# A nanobody against an Anaerolineales response regulator domain

The starting design was a nanobody (VHH) that had no well-defined position on its target, a response regulatory domain-containing protein from an Anaerolineales bacterium. Every structure here was modelled, and every verdict on binding is a prediction drawn from those models, not a measurement.

Target: MKTPQALIVEDVSDLSIIFSKAVTAAGYEATCLADGQIAQTYLANHIPDLLVLDIHLPGLRGDMLLKQVQEDTRFSKTKIIIVTADTRRGDELREDADLVLQKPVSYLQLRDLSSRLTAVMDHLHTKPFHSECN

Starting design: QVQLVETGGGLVQAGGSLRLSCAASGNDYARINMGWFRQAPGKQRELVAAINLLDITNYADSVKGRFTISRDNTKGSVYLQMNSLKPEDTAVYYCAATAIDSGHGRKKYWGRGTQVTVSS

Structure prediction before any mutation:
């Protein structure tokens, strides 16, 4: 299997480093971008296996970027983790992502959740909902 | 196409309990998030409880400590245990799921709803 690719979109450099280290420890090769419009351009030409997205970004807003990824079938297998400090916004977006994490998000938390999410998604793609009664 | 069917609604006295069930069925899809929403007459539909792929749960403040969401991954079912029911919990309860549709990306599916009525 090729190394799964992660895109981290986070404008705070210290957080971006923590997130990068966490997803790398979870087995991903990480790319970090700090601007929503740069991330949009990147996604036009790349399909990551994992997207870690801060909703509050300079440039194109993170929720607009999320909407574009959700509506584009190229990203149907892309795992989506939203990171936000805004509890109300996080609740509104909870159905739009695989995970919504409230800041502060620790290295260990993101590492473990990224790893577990990969394992669960692989399982779902190999066993359709109705296929077995075991 | 995913179909969601709710059961377990009904009339109950204040302080009582109900258990809602939602069965999901359909052809080839990957379920991501499942949850329960409710809509009282004249009000907007609101989130009650949600559970994700990792079994991490989220609850509305108004039901926290009284309601418990769970899922059975082998049956594809999601449940809502509602304890200490209050008249303000009276609403139509909807099961919802977000799933990956191979032709349309992520898609949200809704059940038909089940009435819960809590009498004082």
């Amino acid at each position: 299997m090729k190394t799964p690719q992660a895109l981290i979109v986070e404008d705070v450099s210290d957080l971006s480093i923590i997130f990068s280290k966490a997803v790398t420890a979870a087995g991903y090769e990480a790319t970090c971008l700090a601007d929503g419009q740069i991330a949009q351009t990147y996604l036009a030409n790349h399909i990551p296996d994992l997207l870690v997205l801060d909703i509050h970004l300079p440039g194109l807003r993170g929720d607009m970027l999320l909407k574009q990824v959700q509506e584009d079938t190229r990203f149907s297998k892309t795992k989506i983790i939203i990171v936000t400090a805004d509890t109300r916004r996080g609740d509104e977006l909870r159905e739009d992502a695989d995970l919504v994490l409230q800041k502060p998000v620790s290295y260990l938390q993101l590492r473990d959740l990224s790893s577990r999410l990969t394992a669960v998604m692989d399982h779902l793609h190999t066993k359709p909902f109705h296929s077995e009664c075991n | 196409q995913v179909q969601l069917v709710e059961t377990g609604g009904g009339l109950v006295q204040a302080g009582g309990s109900l258990r809602l069930s939602c069965a999901a069925s359909g052809n080839d899809y990957a379920r991501i998030n499942m949850g329960w929403f409710r809509q009282a007459p004249g009000k907007q539909r609101e989130l009650v409880a949600a559970i994700n792929l990792l079994d991490i749960t989220n609850y509305a403040d108004s039901v926290k400590g009284r309601f418990t969401i769970s899922r059975d991954n082998t049956k594809g079912s999601v449940y809502l245990q509602m304890n200490s029911l209050k008249p303000e919990d009276t609403a139509v309860y909807y099961c919802a799921a977000t799933a990956i549709d191979s032709g349309h990306g992520r898609k949200k599916y809704w059940g038909r709803g089940t009435q819960v009525t809590v009498s004082s």

Residues are numbered sequentially along each chain, not by an antibody scheme. Each mutant was made from the best design so far, the template, and compared with it.

## CDR2 and CDR3 near target residues 91–98

In terms of binding the target, N58H with H104G presumably made the binder superior to the start. In CDR2, H58 hydrogen-bonded to target D91 and rested against R94, while in CDR3 the backbone of G104 bonded to target S76. Neither change could be credited alone, and both entered the template.

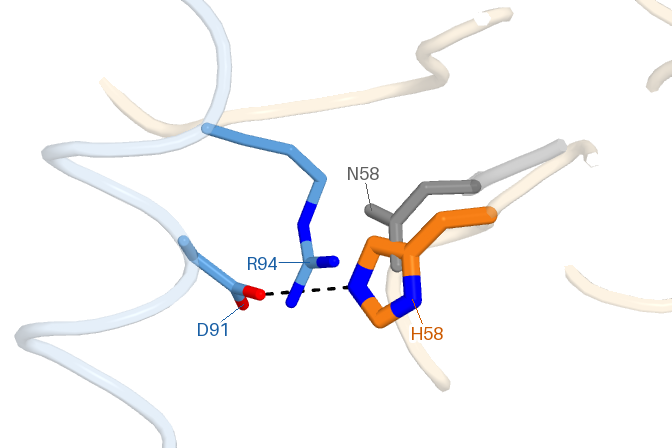
N58H beside target D91 and R94, with the old side chain gray, the new one orange and target residues blue. In every panel, a dashed line is a polar contact in that particular model; the discussion ignores those that don't recur across predictions.

H58Y: a predicted worse binder. Tyrosine kept histidine's contacts and added packing on target D91, while binder K108 traded packing on target E95 for a salt bridge. These contacts did not explain the decline, and H58 stayed.

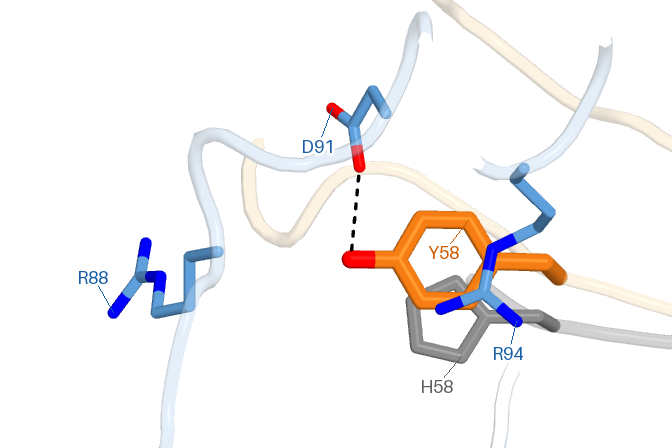
H58Y with target R88, D91 and R94.

Binding under T98G, in CDR3, was predicted to be greatly improved. Threonine had hydrogen-bonded to the backbone of target E95, a residue glycine only grazed. The binder shifted, giving up contacts with target L124 and S76, but its N33 and R106 gained bonds to the backbones of target R94 and Q70, and its L53 met target D98. Removing the side chain probably allowed a better seating, and G98 was kept.

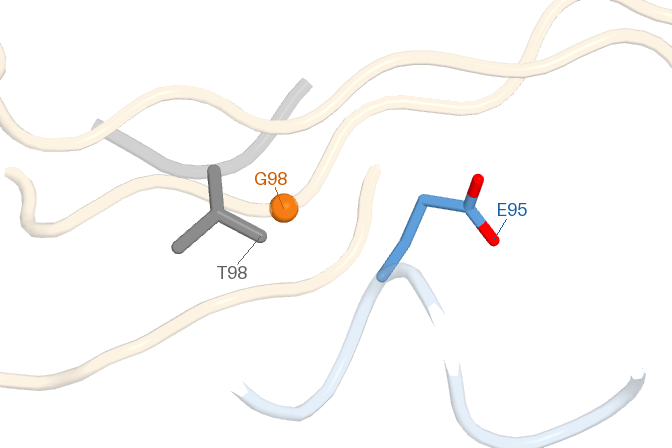
T98G with target E95.

Next door, A97H presumably left the binder inferior to the template. Alanine had brushed target E95, whereas histidine found no lasting partner and the binder moved. The ring may have been too bulky, and alanine was retained.

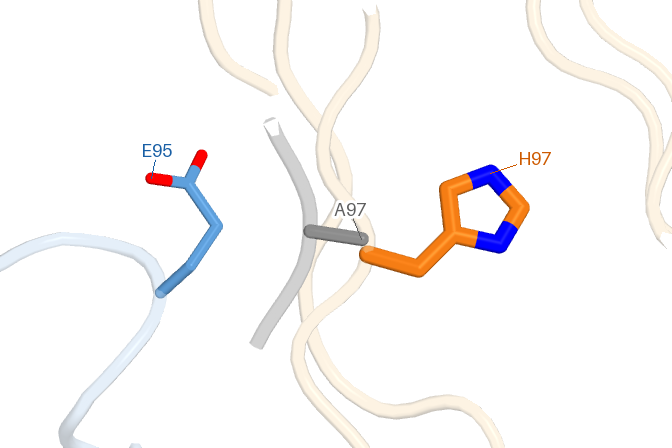
A97H with target E95.

## CDR2 near target D98 and the 113–120 helix

L53Q with G104L: a predicted worse binder. L53 had lain against target D98, L117 and V120; in a shifted pose, glutamine hydrogen-bonded to target K79 and D98 instead. Position 104 remained marginal, skimming target E71 and T73 rather than T73 and S76. Lost hydrophobic packing was a plausible cause, but the changes could not be separated, and both were dropped.

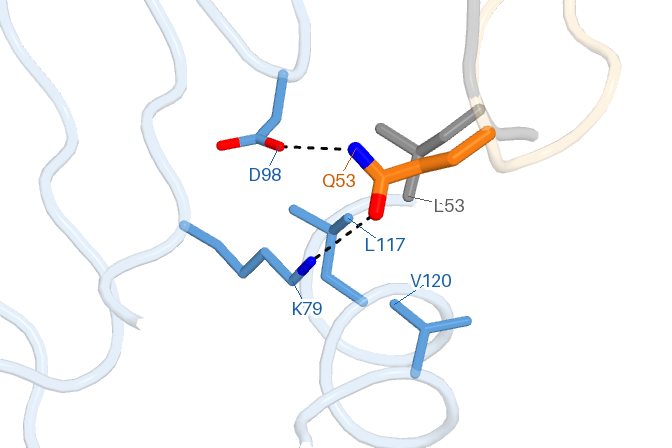
L53Q with target K79, D98, L117 and V120.

Binding under L53D was predicted to be severely impaired. Aspartate gave up leucine's packing and put a negative charge near target D98. The binder moved, and although contacts formed elsewhere, its N52 and L54 left target L99. Repulsion probably compounded the loss of a nonpolar side chain, and L53 remained.

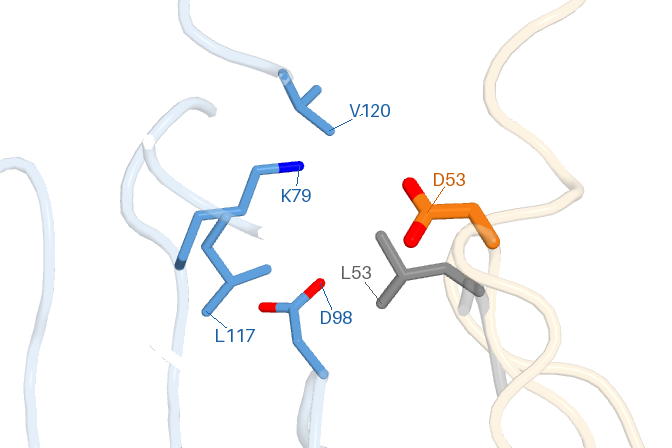
L53D with target K79, D98, L117 and V120.

D55Q presumably made the binder far inferior to the template. Neither side chain touched the target consistently, yet the pose changed, pulling binder N52 off target L99 and binder L53 off target D98 and L117. The change was discarded.

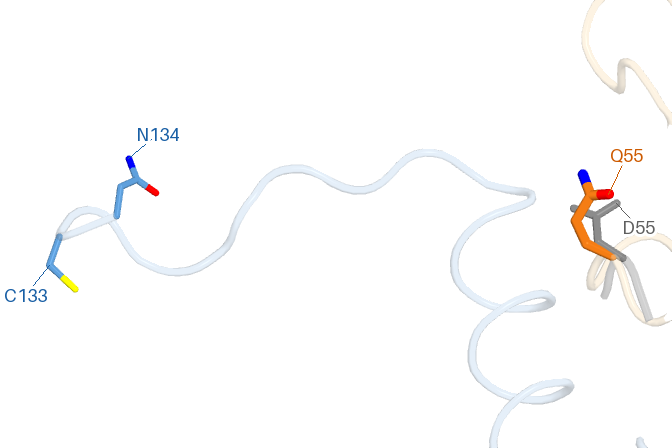
D55Q with target C133 and N134.

D55E: a predicted worse binder. Glutamate also lacked a stable partner, while binder N33 lost its bond to target R94 and binder L54 left target L117. Direct contacts explained neither result at position 55. Aspartate, which stayed, may have supported the shape of CDR2, with charge alone only a partial substitute.

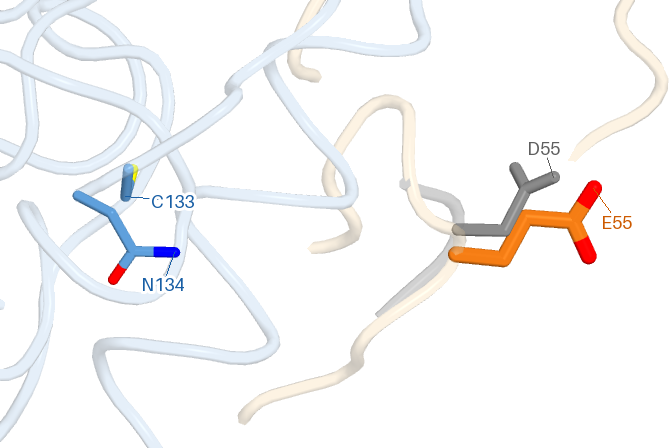
D55E with target C133 and N134.

## CDR3 between target Q70 and D98

Binding under R106F was predicted to be strongly impaired. Arginine had paired backbones with target Q70, lain along Q70, D96 and A97, and formed a salt bridge with D98. Phenylalanine kept only the packing on Q70 and D96, and CDR2 lost contacts too. A neutral ring seemed poorly suited to this acidic loop, and R106 was retained.

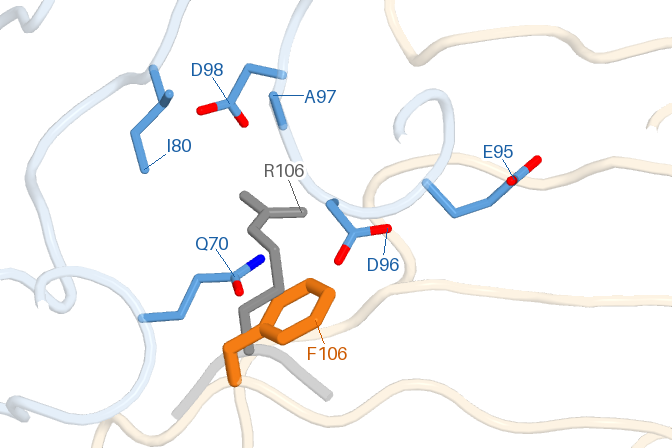
R106F with target Q70, I80, E95, D96, A97 and D98.

In terms of binding, G105I presumably made the binder superior to the template. Glycine had only skimmed target Q70 and T73, whereas isoleucine settled against E71, D72 and T73. As the pose adjusted, framework Q44 gained packing on target R88 and binder L54 left target L117. The branched side chain probably covered unused surface, and it was carried forward.

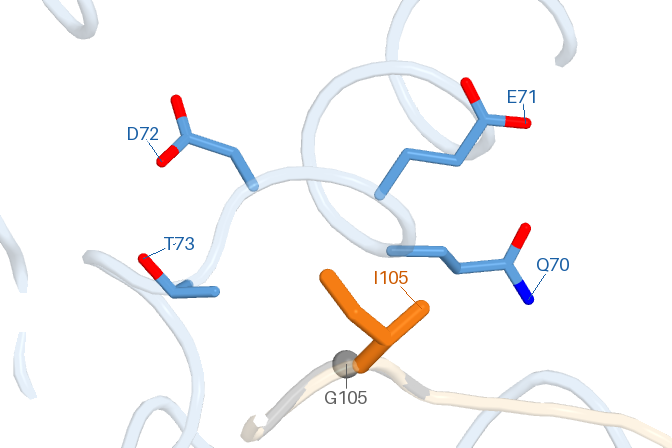
G105I with target Q70, E71, D72 and T73.

G98F: a predicted much worse binder. Where glycine had hardly met target E95, the ring pressed against E95, D96 and A97. The binder shifted, gaining CDR2 contacts on the target helix but breaking the bonds from its G35 to target E95 and its Q44 to target R88. Phenylalanine was not kept.

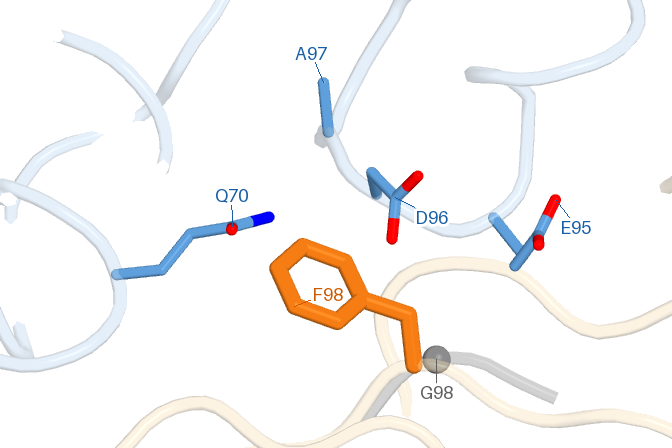
G98F with target Q70, E95, D96 and A97.

Binding under G98K was predicted to be sharply impaired. Unlike glycine, lysine bonded to the backbone of target E95 and formed a salt bridge with D96. However, the binder moved again, losing the same G35 and Q44 bonds and the one from its N33 to target D98. Glycine stayed. Its advantage over threonine, phenylalanine and lysine suggested that a side chain here obstructed the preferred seating, even when it made attractive contacts.

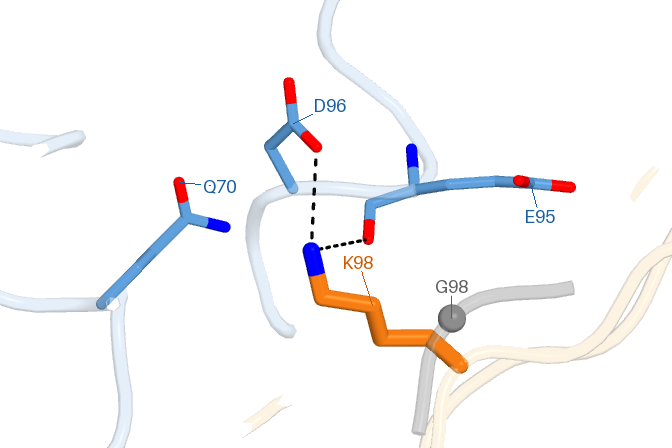
G98K with target Q70, E95 and D96.

## The CDR loops around target residues 94–99

L54I with G104R presumably made the binder far inferior to the template. Isoleucine kept leucine's packing on target R116 and V120, added L117 and a backbone bond to R116, but left L99. Arginine leaned on target T73, which glycine had only brushed. Binder N52 also left target L99, and binder N33 lost its bond to target D98. Either change could have been responsible, and neither was kept.

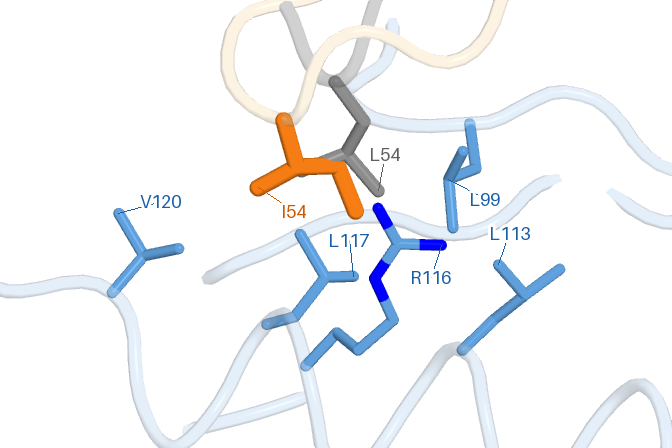
L54I with target L99, L113, R116, L117 and V120.

R106Y: a predicted much worse binder. Tyrosine preserved the contacts with target Q70 and reached D96 and the E95 backbone, but the pose shifted and arginine's links to target T78, I80 and D98 disappeared. Both aromatic replacements lacked the D98 salt bridge, suggesting that the positive charge mattered. R106 stayed.

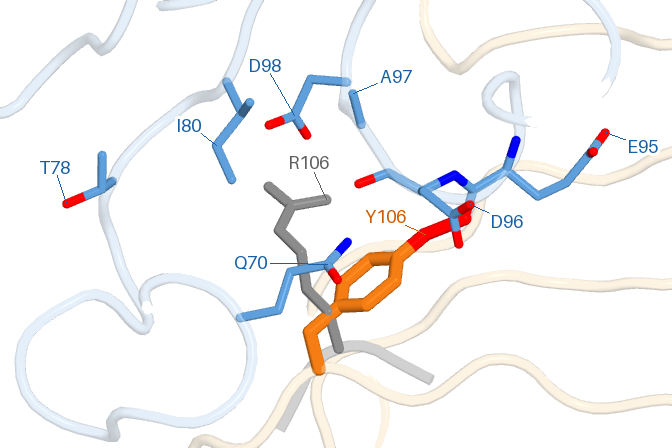
R106Y with target Q70, T78, I80, E95, D96, A97 and D98.

Binding under N33P, in CDR1, was predicted to be improved. Asparagine had hydrogen-bonded to the backbones of target R94, A97 and D98 and touched E95; proline simply nestled against E95 and D98. Binder Q44 lost packing on target R88, but binder L53 gained target K79 and L99, and the backbone of binder L54 bonded to target R116. A compact, rigid ring may have helped CDR2 settle, and P33 was adopted.

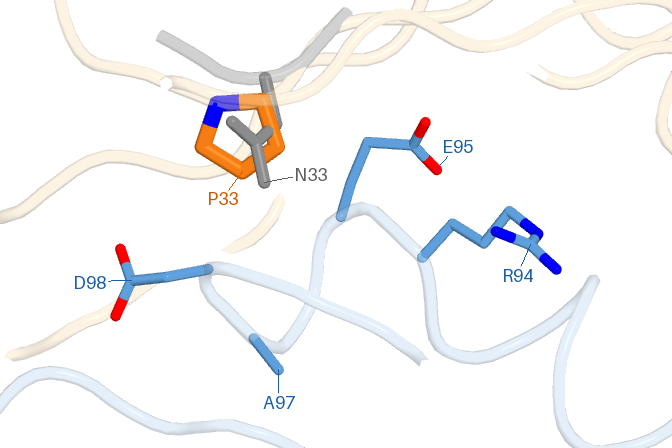
N33P with target R94, E95, A97 and D98.

## The whole interface

The best design carried N33P, N58H, T98G, H104G and G105I. It was predicted to bind far better than the start, with a confidently modelled interface.

Final design: QVQLVETGGGLVQAGGSLRLSCAASGNDYARIPMGWFRQAPGKQRELVAAINLLDITHYADSVKGRFTISRDNTKGSVYLQMNSLKPEDTAVYYCAAGAIDSGGIRKKYWGRGTQVTVSS

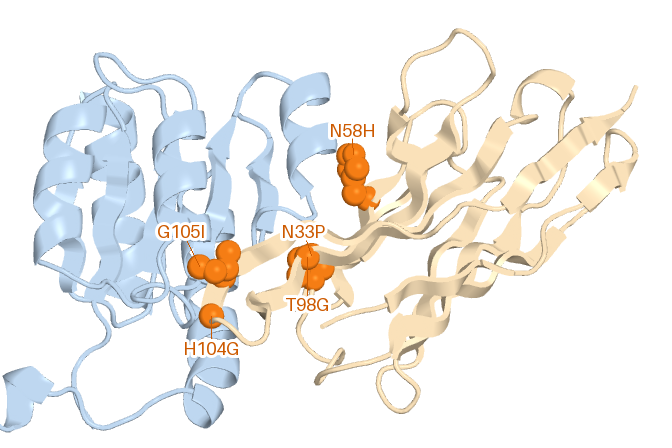
The final complex, with the target pale blue, the binder pale orange and side chains that differ from the start as orange spheres.

The predictions favored a binder seated closely around target E95, using P33, the G35 backbone, F37, A96 and K108, with glycine at 98 and alanine at 97 apparently leaving room. In CDR3, they favored arginine at 106, bridging to target D98 and pairing backbones with Q70, and a branched nonpolar residue at 105 against target E71 and T73. In CDR2, the preferred design set histidine at 58 against target D91 and R94, and leucines at 53 and 54 over target L99 and L117.

The predictions argued against side chains at binder position 98, a bulky ring at 97, aromatics at 106, tyrosine at 58 and negative charge at 53. They also favored leaving binder D55 alone, despite its lack of a partner. Extra contacts at a changed residue mattered less than how the rest of the binder sat.